Student: The target is a putative NTP binding protein containing a STAS domain, from Chromatiaceae.

Target sequence: MSAGKKKSAQNSVLTLGGELTIYTVTETLSRLRAYLKEHDSCELDLAGVTEIDSAGLQLLLWTRRTAAEQGARFHLAARSDAVAEVLAILQLEPVFDDGSATRAVEDPA

Starting minibinder: GSNESEEAFLKFRRDENGNPVYKLAKRVIDEDTGEIKELYSIPVPSSKAQKVFLVILEAEENGESADEAIEKIKKIIN

The predicted pose of the binder on its target:
Amino acid sequence: MSAGKKKSAQNSVLTLGGELTIYTVTETLSRLRAYLKEHDSCELDLAGVTEIDSAGLQLLLWTRRTAAEQGARFHLAARSDAVAEVLAILQLEPVFDDGSATRAVEDPA
Amino acid sequence: GSNESEEAFLKFRRDENGNPVYKLAKRVIDEDTGEIKELYSIPVPSSKAQKVFLVILEAEENGESADEAIEKIKKIIN
């Protein structure tokens, strides 16, 4: 895991599965906070997410913004059909499909 | 655990015809247990759903109360 040539050498992909909903967001937020505290990039694998509601989606957007605020890249490495459907319902595909829009300025100041 | 917060929450699902249905809910969340109680909800027109969702996000970002967000949303949906 010390590939060193990619940002993933600092971090692993965080895999979230099952429900990403109002009933699970408190636990998921705790995992996301810990992940972001220990990593300089945010890559999420959501292929295992079987259900997502607006609270889960808020958490994804919060994660994207929080990553940007700390200068980290944000990337959805994978998404399930459930995730894709929620993005479509709220017309948020461009937010997650436009790779350049999720990055903070990467230049060290 | 007596640490509670109130949140505005956009609910959505598809009805039997495949059409999205949206509601704005006010909920109380027990911060210690994660338990959630819905106090009420009101319908949101489909044409306003994304804007309502983004108002909720902005309110959280700015530290606005659930009631402040809901009042803004009521003006949006009339």
């Amino acid at each position: 895991m010390s590939a060193g040539k990619k940002k993933s050498a600092q971090n692993s992909v965080l895999t979230l599965g099952g429900e990403l909903t109002i009933y699970t967001v408190t636990e998921t937020l705790s995992r996301l906070r810990a992940y972001l505290k220990e990593h300089d990039s945010c890559e999420l694998d959501l292929a295992g997410v079987t259900e997502i509601d607006s609270a889960g989606l808020q958490l994804l957007l919060w994660t994207r913004r929080t990553a940007a605020e700390q200068g980290a890249r944000f990337h959805l490495a994978a998404r399930s059909d459930a995730v894709a459907e929620v993005l479509a319902i709220l017309q948020l595909e461009p937010v997650f499909d436009d790779g350049s829009a999720t990055r903070a300025v990467e230049d060290p100041a | 655990g007596s640490n509670e917060s109130e949140e505005a929450f956009l609910k959505f699902r598809r009805d039997e015809n495949g059409n999205p249905v949206y509601k704005l809910a006010k909920r109380v969340i027990d911060e210690d247990t994660g338990e959630i109680k819905e106090l009420y909800s009101i319908p949101v027109p489909s044409s306003k759903a994304q804007k309502v969702f983004l108002v909720i996000l902005e309110a959280e970002e700015n530290g606005e109360s659930a009631d402040e967000a809901i009042e803004k949303i009521k003006k949006i949906i009339n």

Every structure here is predicted, and every outcome is judged by a computed interface score, with nothing measured in a lab.

What does the binder change Phe12→Leu do?

Tutor: It is inferior to the start by the score. The binder's Phe12, on strand 1, lies against the target's Asp53, Val86, Ile89 and Leu90. With leucine there is no reliable pose, perhaps because it covers less of that largely hydrophobic patch. The start remains our baseline.

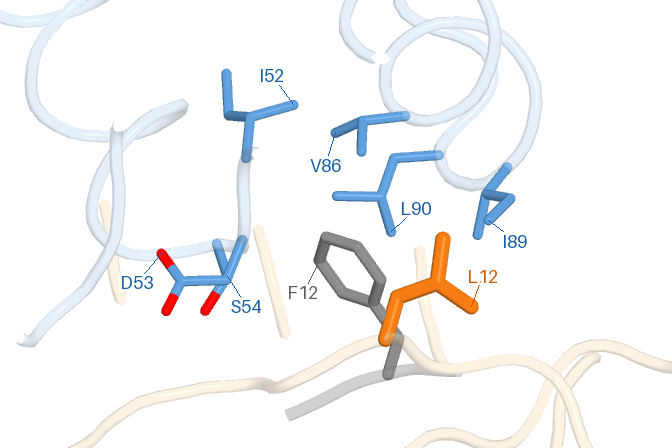
Phe12→Leu overlaid on the earlier pose, with the old side chain gray, the new one orange, and target residues including Val86 and Leu90 blue. Only one of the repeated predictions is pictured each time, with dashes for its possible hydrogen bonds; the description keeps to bonds found in a majority of the models.

Student: What about Phe9→Arg?

Tutor: By the score, it is inferior. Phe9, also on strand 1, meets the target's Ile22 and Asp53. Arginine could in principle pair with the aspartate, but the binder's placement becomes too uncertain to show any such pairing.

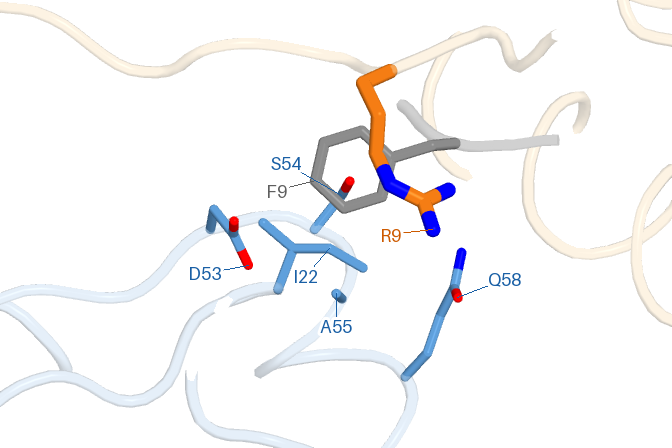
Phe9→Arg near the target's Ile22 and Asp53.

Student: And Phe12→Gly + Phe53→His?

Tutor: This step is far inferior. The binder's Phe53, on helix 1, rests against the target's Ser54, Leu57, Gln58, Leu61, Leu90 and Leu92. With both phenylalanines replaced, no dependable complex emerges. Lost hydrophobic surface is a plausible cause, though the two effects cannot be separated.

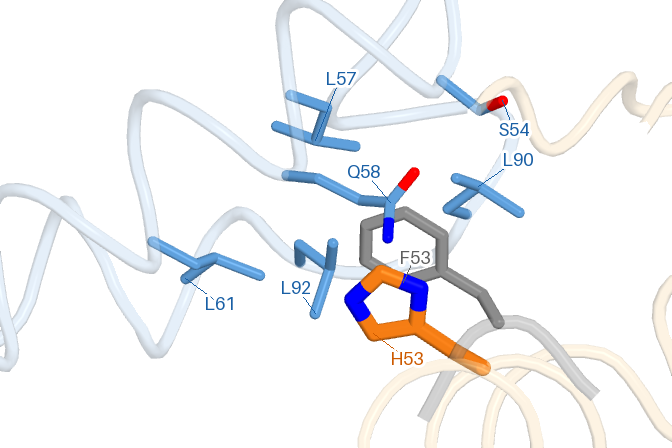
Phe53→His overlaid on the earlier pose, with the target's Leu57, Leu61, Leu90 and Leu92.

Student: How does Phe53→Met fare alone?

Tutor: It is inferior to the baseline. Methionine is hydrophobic, like the target leucines around the old ring, but more flexible than phenylalanine. The pose is uncertain, so contacts cannot settle the cause.

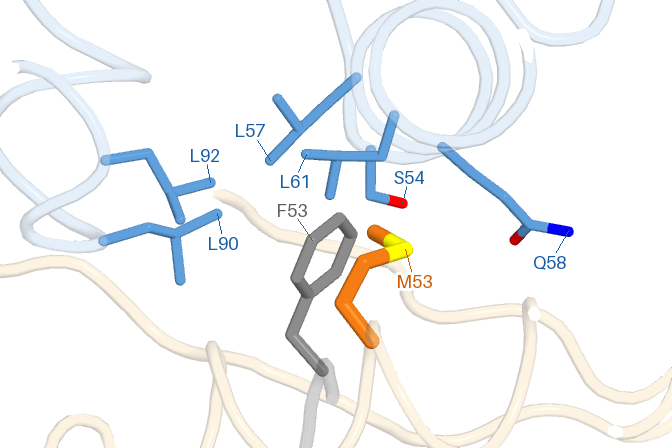
Phe53→Met beside the target's Leu57, Leu61 and Leu90.

Student: What happens with Leu10→Gln?

Tutor: The score rates it far inferior. The binder's Leu10 hydrogen-bonds to the target's Ser54 through its backbone, which glutamine could also do, yet the variant has no trustworthy placement. Perhaps the leucine side chain helps hold strand 1 in position.

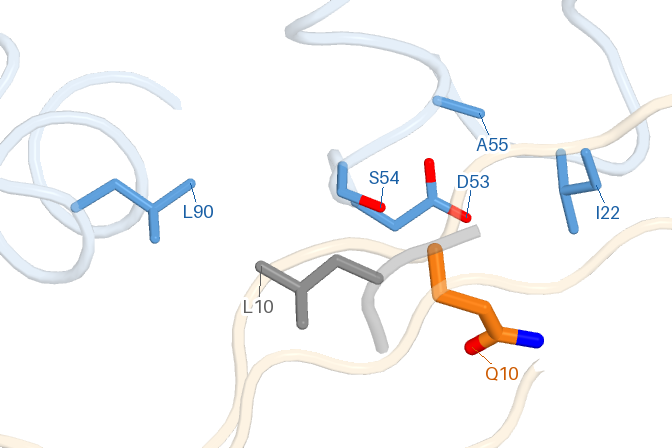
Leu10→Gln overlaid on the earlier pose, near the target's Asp53 and Ser54.

Student: What about Lys11→Arg + Arg27→Val?

Tutor: The pair is superior by the score and becomes the baseline. Lys11 has no consistent partner, whereas Arg11 forms salt bridges with the target's Glu19 and Glu51 and lies against its Tyr23 and Asp53. On strand 2, Arg27 only grazes the target's Ile22, and Val27 makes no lasting contact. Arginine's broad, charged tip probably suits the acidic patch facing position 11, but neither change is tested alone.

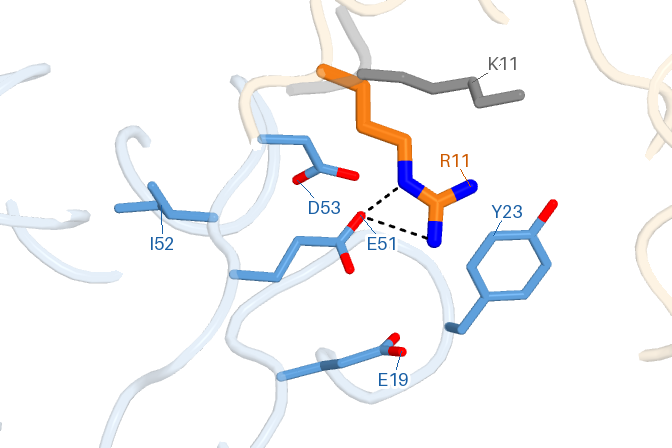
Lys11→Arg, with the old binder overlaid on the new pose, near the target's Glu19, Glu51 and Asp53.

Student: And Phe9→Val?

Tutor: That is far superior and is carried forward. Val9 keeps the ring's partners, the target's Ile22 and Asp53. Meanwhile the binder's Phe12 regains the target's Asp53 and Leu90, giving up a Glu85 contact acquired in the previous step. Valine is compact and favors strands, so it may let this segment sit more snugly.

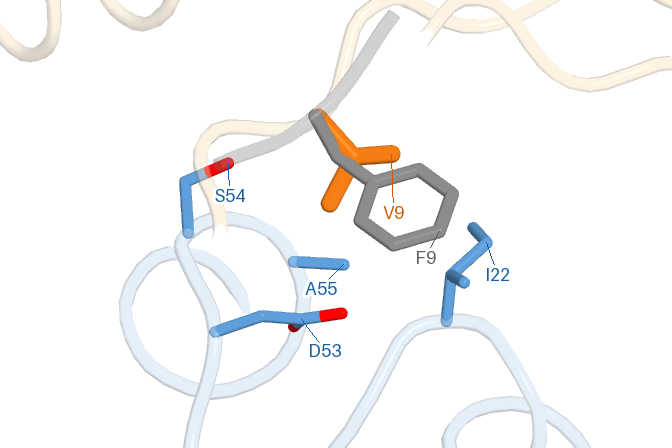
Phe9→Val beside the target's Ile22 and Asp53.

Student: How does Gln50→Phe + Ile56→Ser compare?

Tutor: It comes out far inferior. On helix 1, Phe50 still touches the target's Leu90 and Gln91 but cannot make glutamine's hydrogen bond to the Leu90 backbone. Binder position 56 only brushes the target before and after. The cost could come from the missing bond or from serine supporting the helix less well.

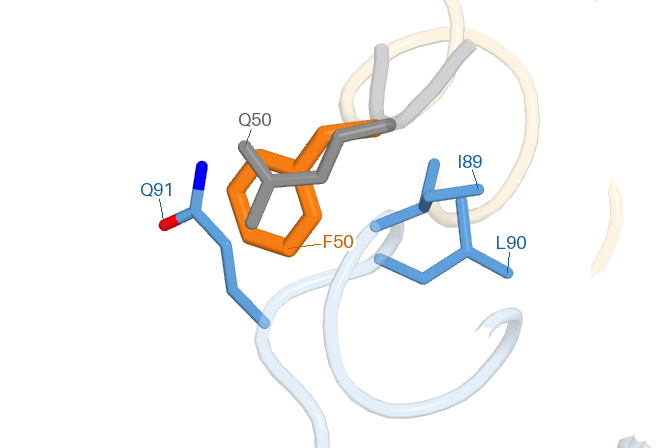
Gln50→Phe by the target's Ile89, Leu90 and Gln91.

Student: What does Arg14→Thr + Ala49→Ser do?

Tutor: It too is far inferior by the score. The binder's Arg14 forms a salt bridge with the target's Glu85, which the short, neutral threonine hardly reaches. Alanine and serine at 49 both just skim the target's Ile89 and Leu90. The lost charge pair is a likely cause, although Ser49 may contribute.

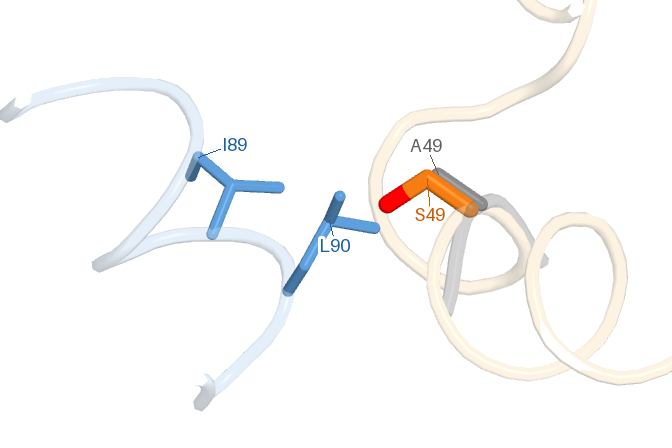
Ala49→Ser near the target's Ile89 and Leu90.

Student: And Phe12→Val?

Tutor: Valine here is inferior. In this baseline Phe12 spans the target's Asp53, Leu57, Val86 and Leu90, while Val12 reaches only Val86. It seems too short to fill the site.

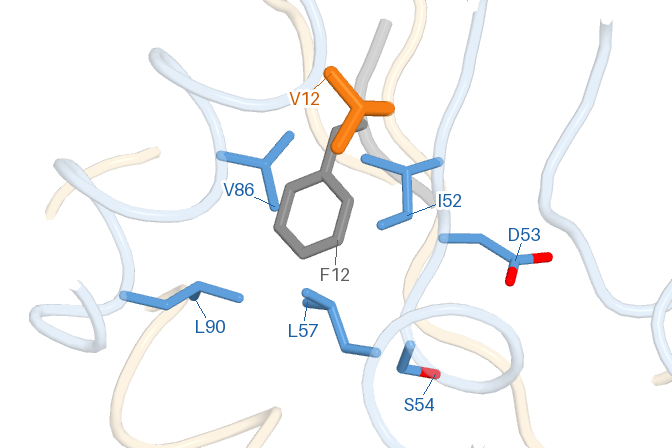
Phe12→Val with the target's Asp53, Leu57, Val86 and Leu90.

Student: What about Phe53→Ser?

Tutor: It is about level by the score, so the baseline keeps Phe53. Serine retains the target's Leu90 but loses its Ser54, Leu57, Leu61 and Leu92, and the binder's Gln50 loses its hydrogen bond. New contacts may compensate: the binder's Tyr22 hydrogen-bonds to the target's Glu85, and the binder's Ile56 settles against the target's Ser54.

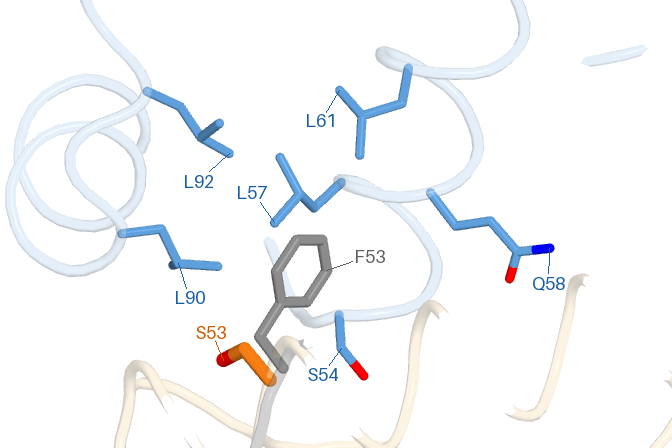
Phe53→Ser facing the target's Leu57, Leu61, Leu90 and Leu92.

Student: How does Phe12→Tyr fare?

Tutor: The score marks it inferior. Tyrosine hydrogen-bonds to the target's Glu85 and keeps Val86, but leaves Asp53, Leu57 and Leu90. Its hydroxyl may draw the ring away from packing that is worth more than the new bond.

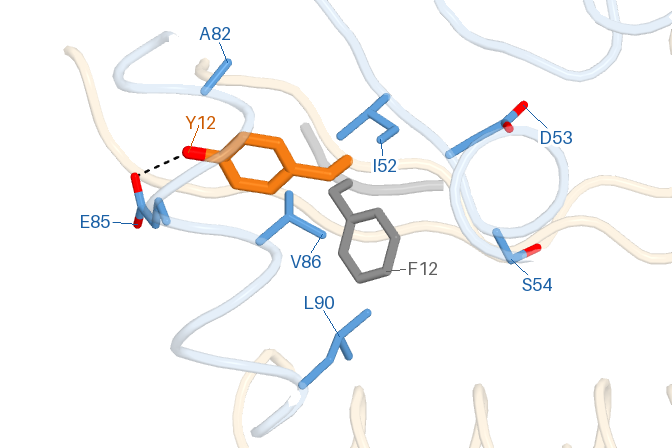
Phe12→Tyr near the target's Glu85, Val86 and Leu90.

Student: And Phe12→Gln?

Tutor: That change is far inferior. Glutamine replaces the ring's packing with glancing contacts to the target's Ile52, Ala82, Glu85 and Val86. Some contacts appear along helix 1, but the binder's Val9 loses the target's Asp53, and Gln50 loses its hydrogen bond. A polar amide probably matches this greasy patch poorly.

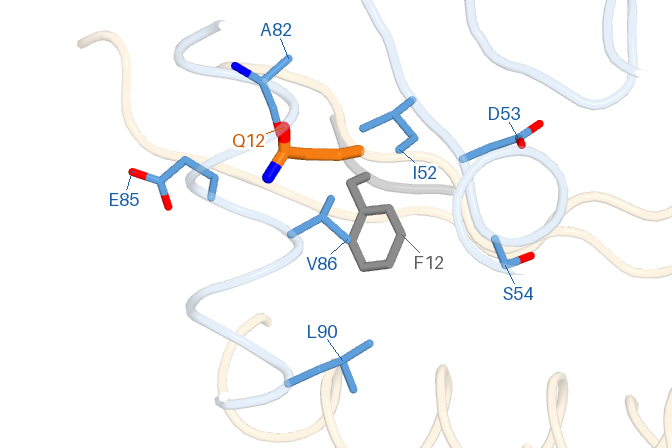
Phe12→Gln among the target's Ile52, Ala82, Glu85 and Val86.

Student: What happens with Phe12→Asp + Ile36→Val?

Tutor: The result is far inferior. Asp12 finds no regular partner, and position 36, on strand 3, trades the target's Ile22 and Tyr23 for its Val25. The binder shifts, and its Leu10 loses the backbone bonds to the target's Ser54. A negative charge may be unwelcome on a hydrophobic patch flanked by acids, though Val36 could share the blame.

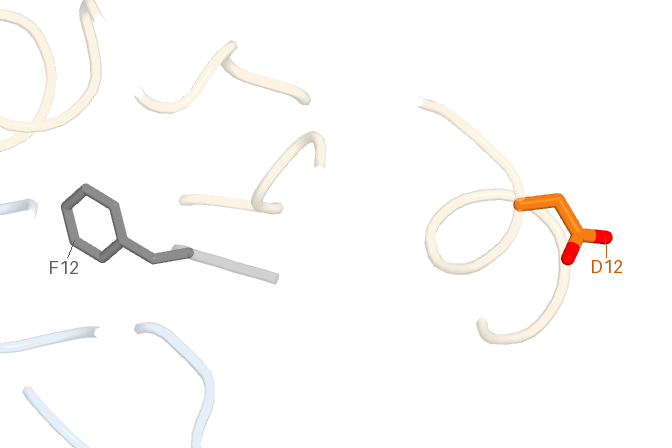
Phe12→Asp, with the old binder overlaid on the new pose and no target residue near enough to draw.

Student: What about Val27→Tyr?

Tutor: It is superior by the score and joins the baseline. Val27 scarcely reaches the target's Ile22, whereas Tyr27 lies against both Ile22 and Tyr23. The larger ring plausibly closes a gap. The binder's Arg11 also gains a salt bridge with the target's Asp53.

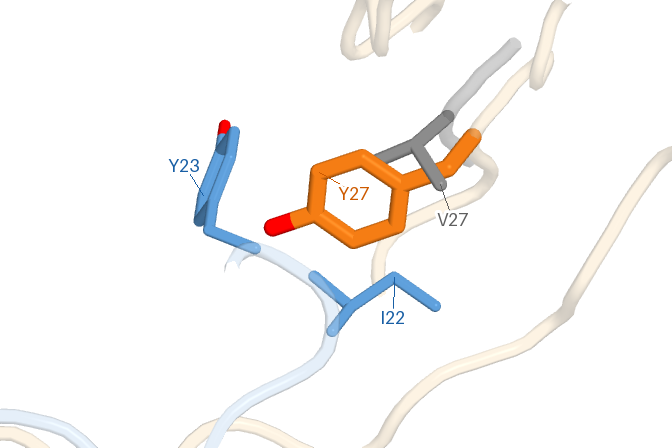
Val27→Tyr beside the target's Ile22 and Tyr23.

Student: And Arg13→His + Gln50→Trp?

Tutor: This step roughly ties with the baseline and is not kept. His13 replaces a salt bridge to the target's Glu51 with a hydrogen bond. Trp50 touches the target's Leu90 but lacks glutamine's bonds to Leu90 and Gln91. Those bonds thus seem dispensable here, which cautions against blaming the earlier Phe50 result on a lost bond alone.

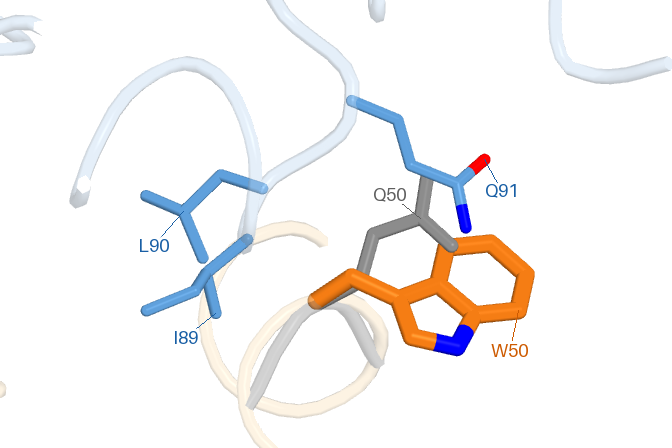
Gln50→Trp by the target's Ile89, Leu90 and Gln91.

Student: How does Phe12→Ser + Glu60→Lys compare?

Tutor: By the score, it is inferior. Ser12 gives up the target's Val86 and Leu90 and merely brushes its Glu51, Ile52 and Asp53. On helix 1, Lys60 touches the target's Gln58 without the hydrogen bond that Glu60 makes. Losing the ring fits the other results at position 12, but either change could matter.

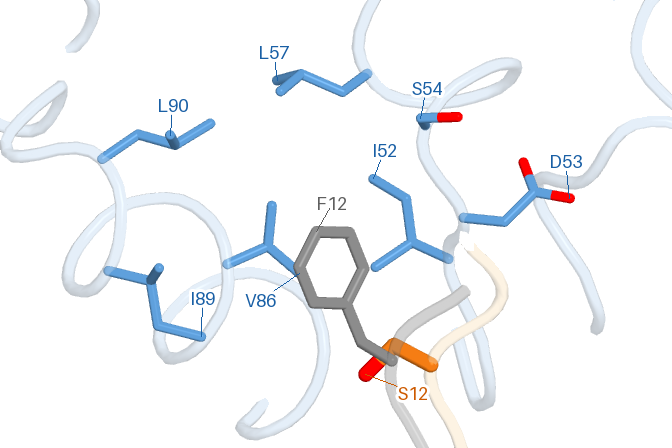
Phe12→Ser with the target's Asp53, Val86 and Leu90.

Student: Which design is best overall?

Tutor: The one carrying Phe9→Val + Lys11→Arg + Arg27→Tyr. It is far superior to the start by the score, and its interface is predicted with confidence.

Final sequence: GSNESEEAVLRFRRDENGNPVYKLAKYVIDEDTGEIKELYSIPVPSSKAQKVFLVILEAEENGESADEAIEKIKKIIN

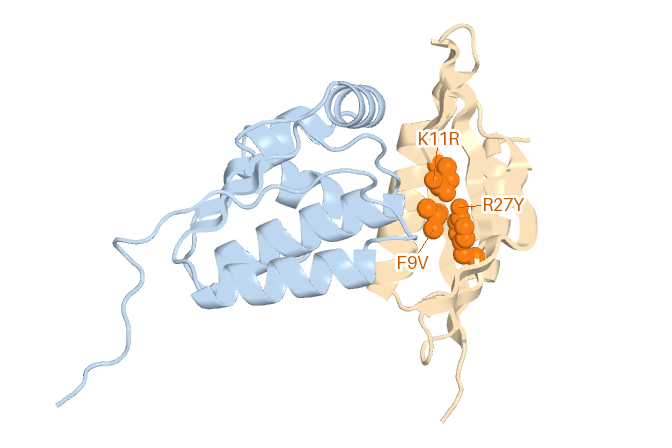
The final complex, with the target pale blue, the binder pale orange, and side chains that differ from the start as orange spheres.

Student: What does this target want from a binder?

Tutor: The predictions favor an interface built around strand 1. They prefer a compact valine at 9 against the target's Ile22 and Asp53, leucine at 10 with its backbone bonded to the target's Ser54, and phenylalanine at 12 over the target's Val86 and Leu90. Arginines at 11, 13 and 14 pair with the target's Glu51, Asp53 and Glu85, although their evidence comes from paired changes and 13 appears tolerant.

Beside that strand, they favor tyrosine at 27, which joins the binder's Ile36 in covering the target's Ile22 and Tyr23. On helix 1, Gln50 and Phe53 meet the region around the target's Leu90, but mixed results leave their requirements less clear.

They disfavor smaller or more polar replacements for Phe12, glutamine at 10, arginine at 9 and, less certainly, giving up the Arg14 salt bridge.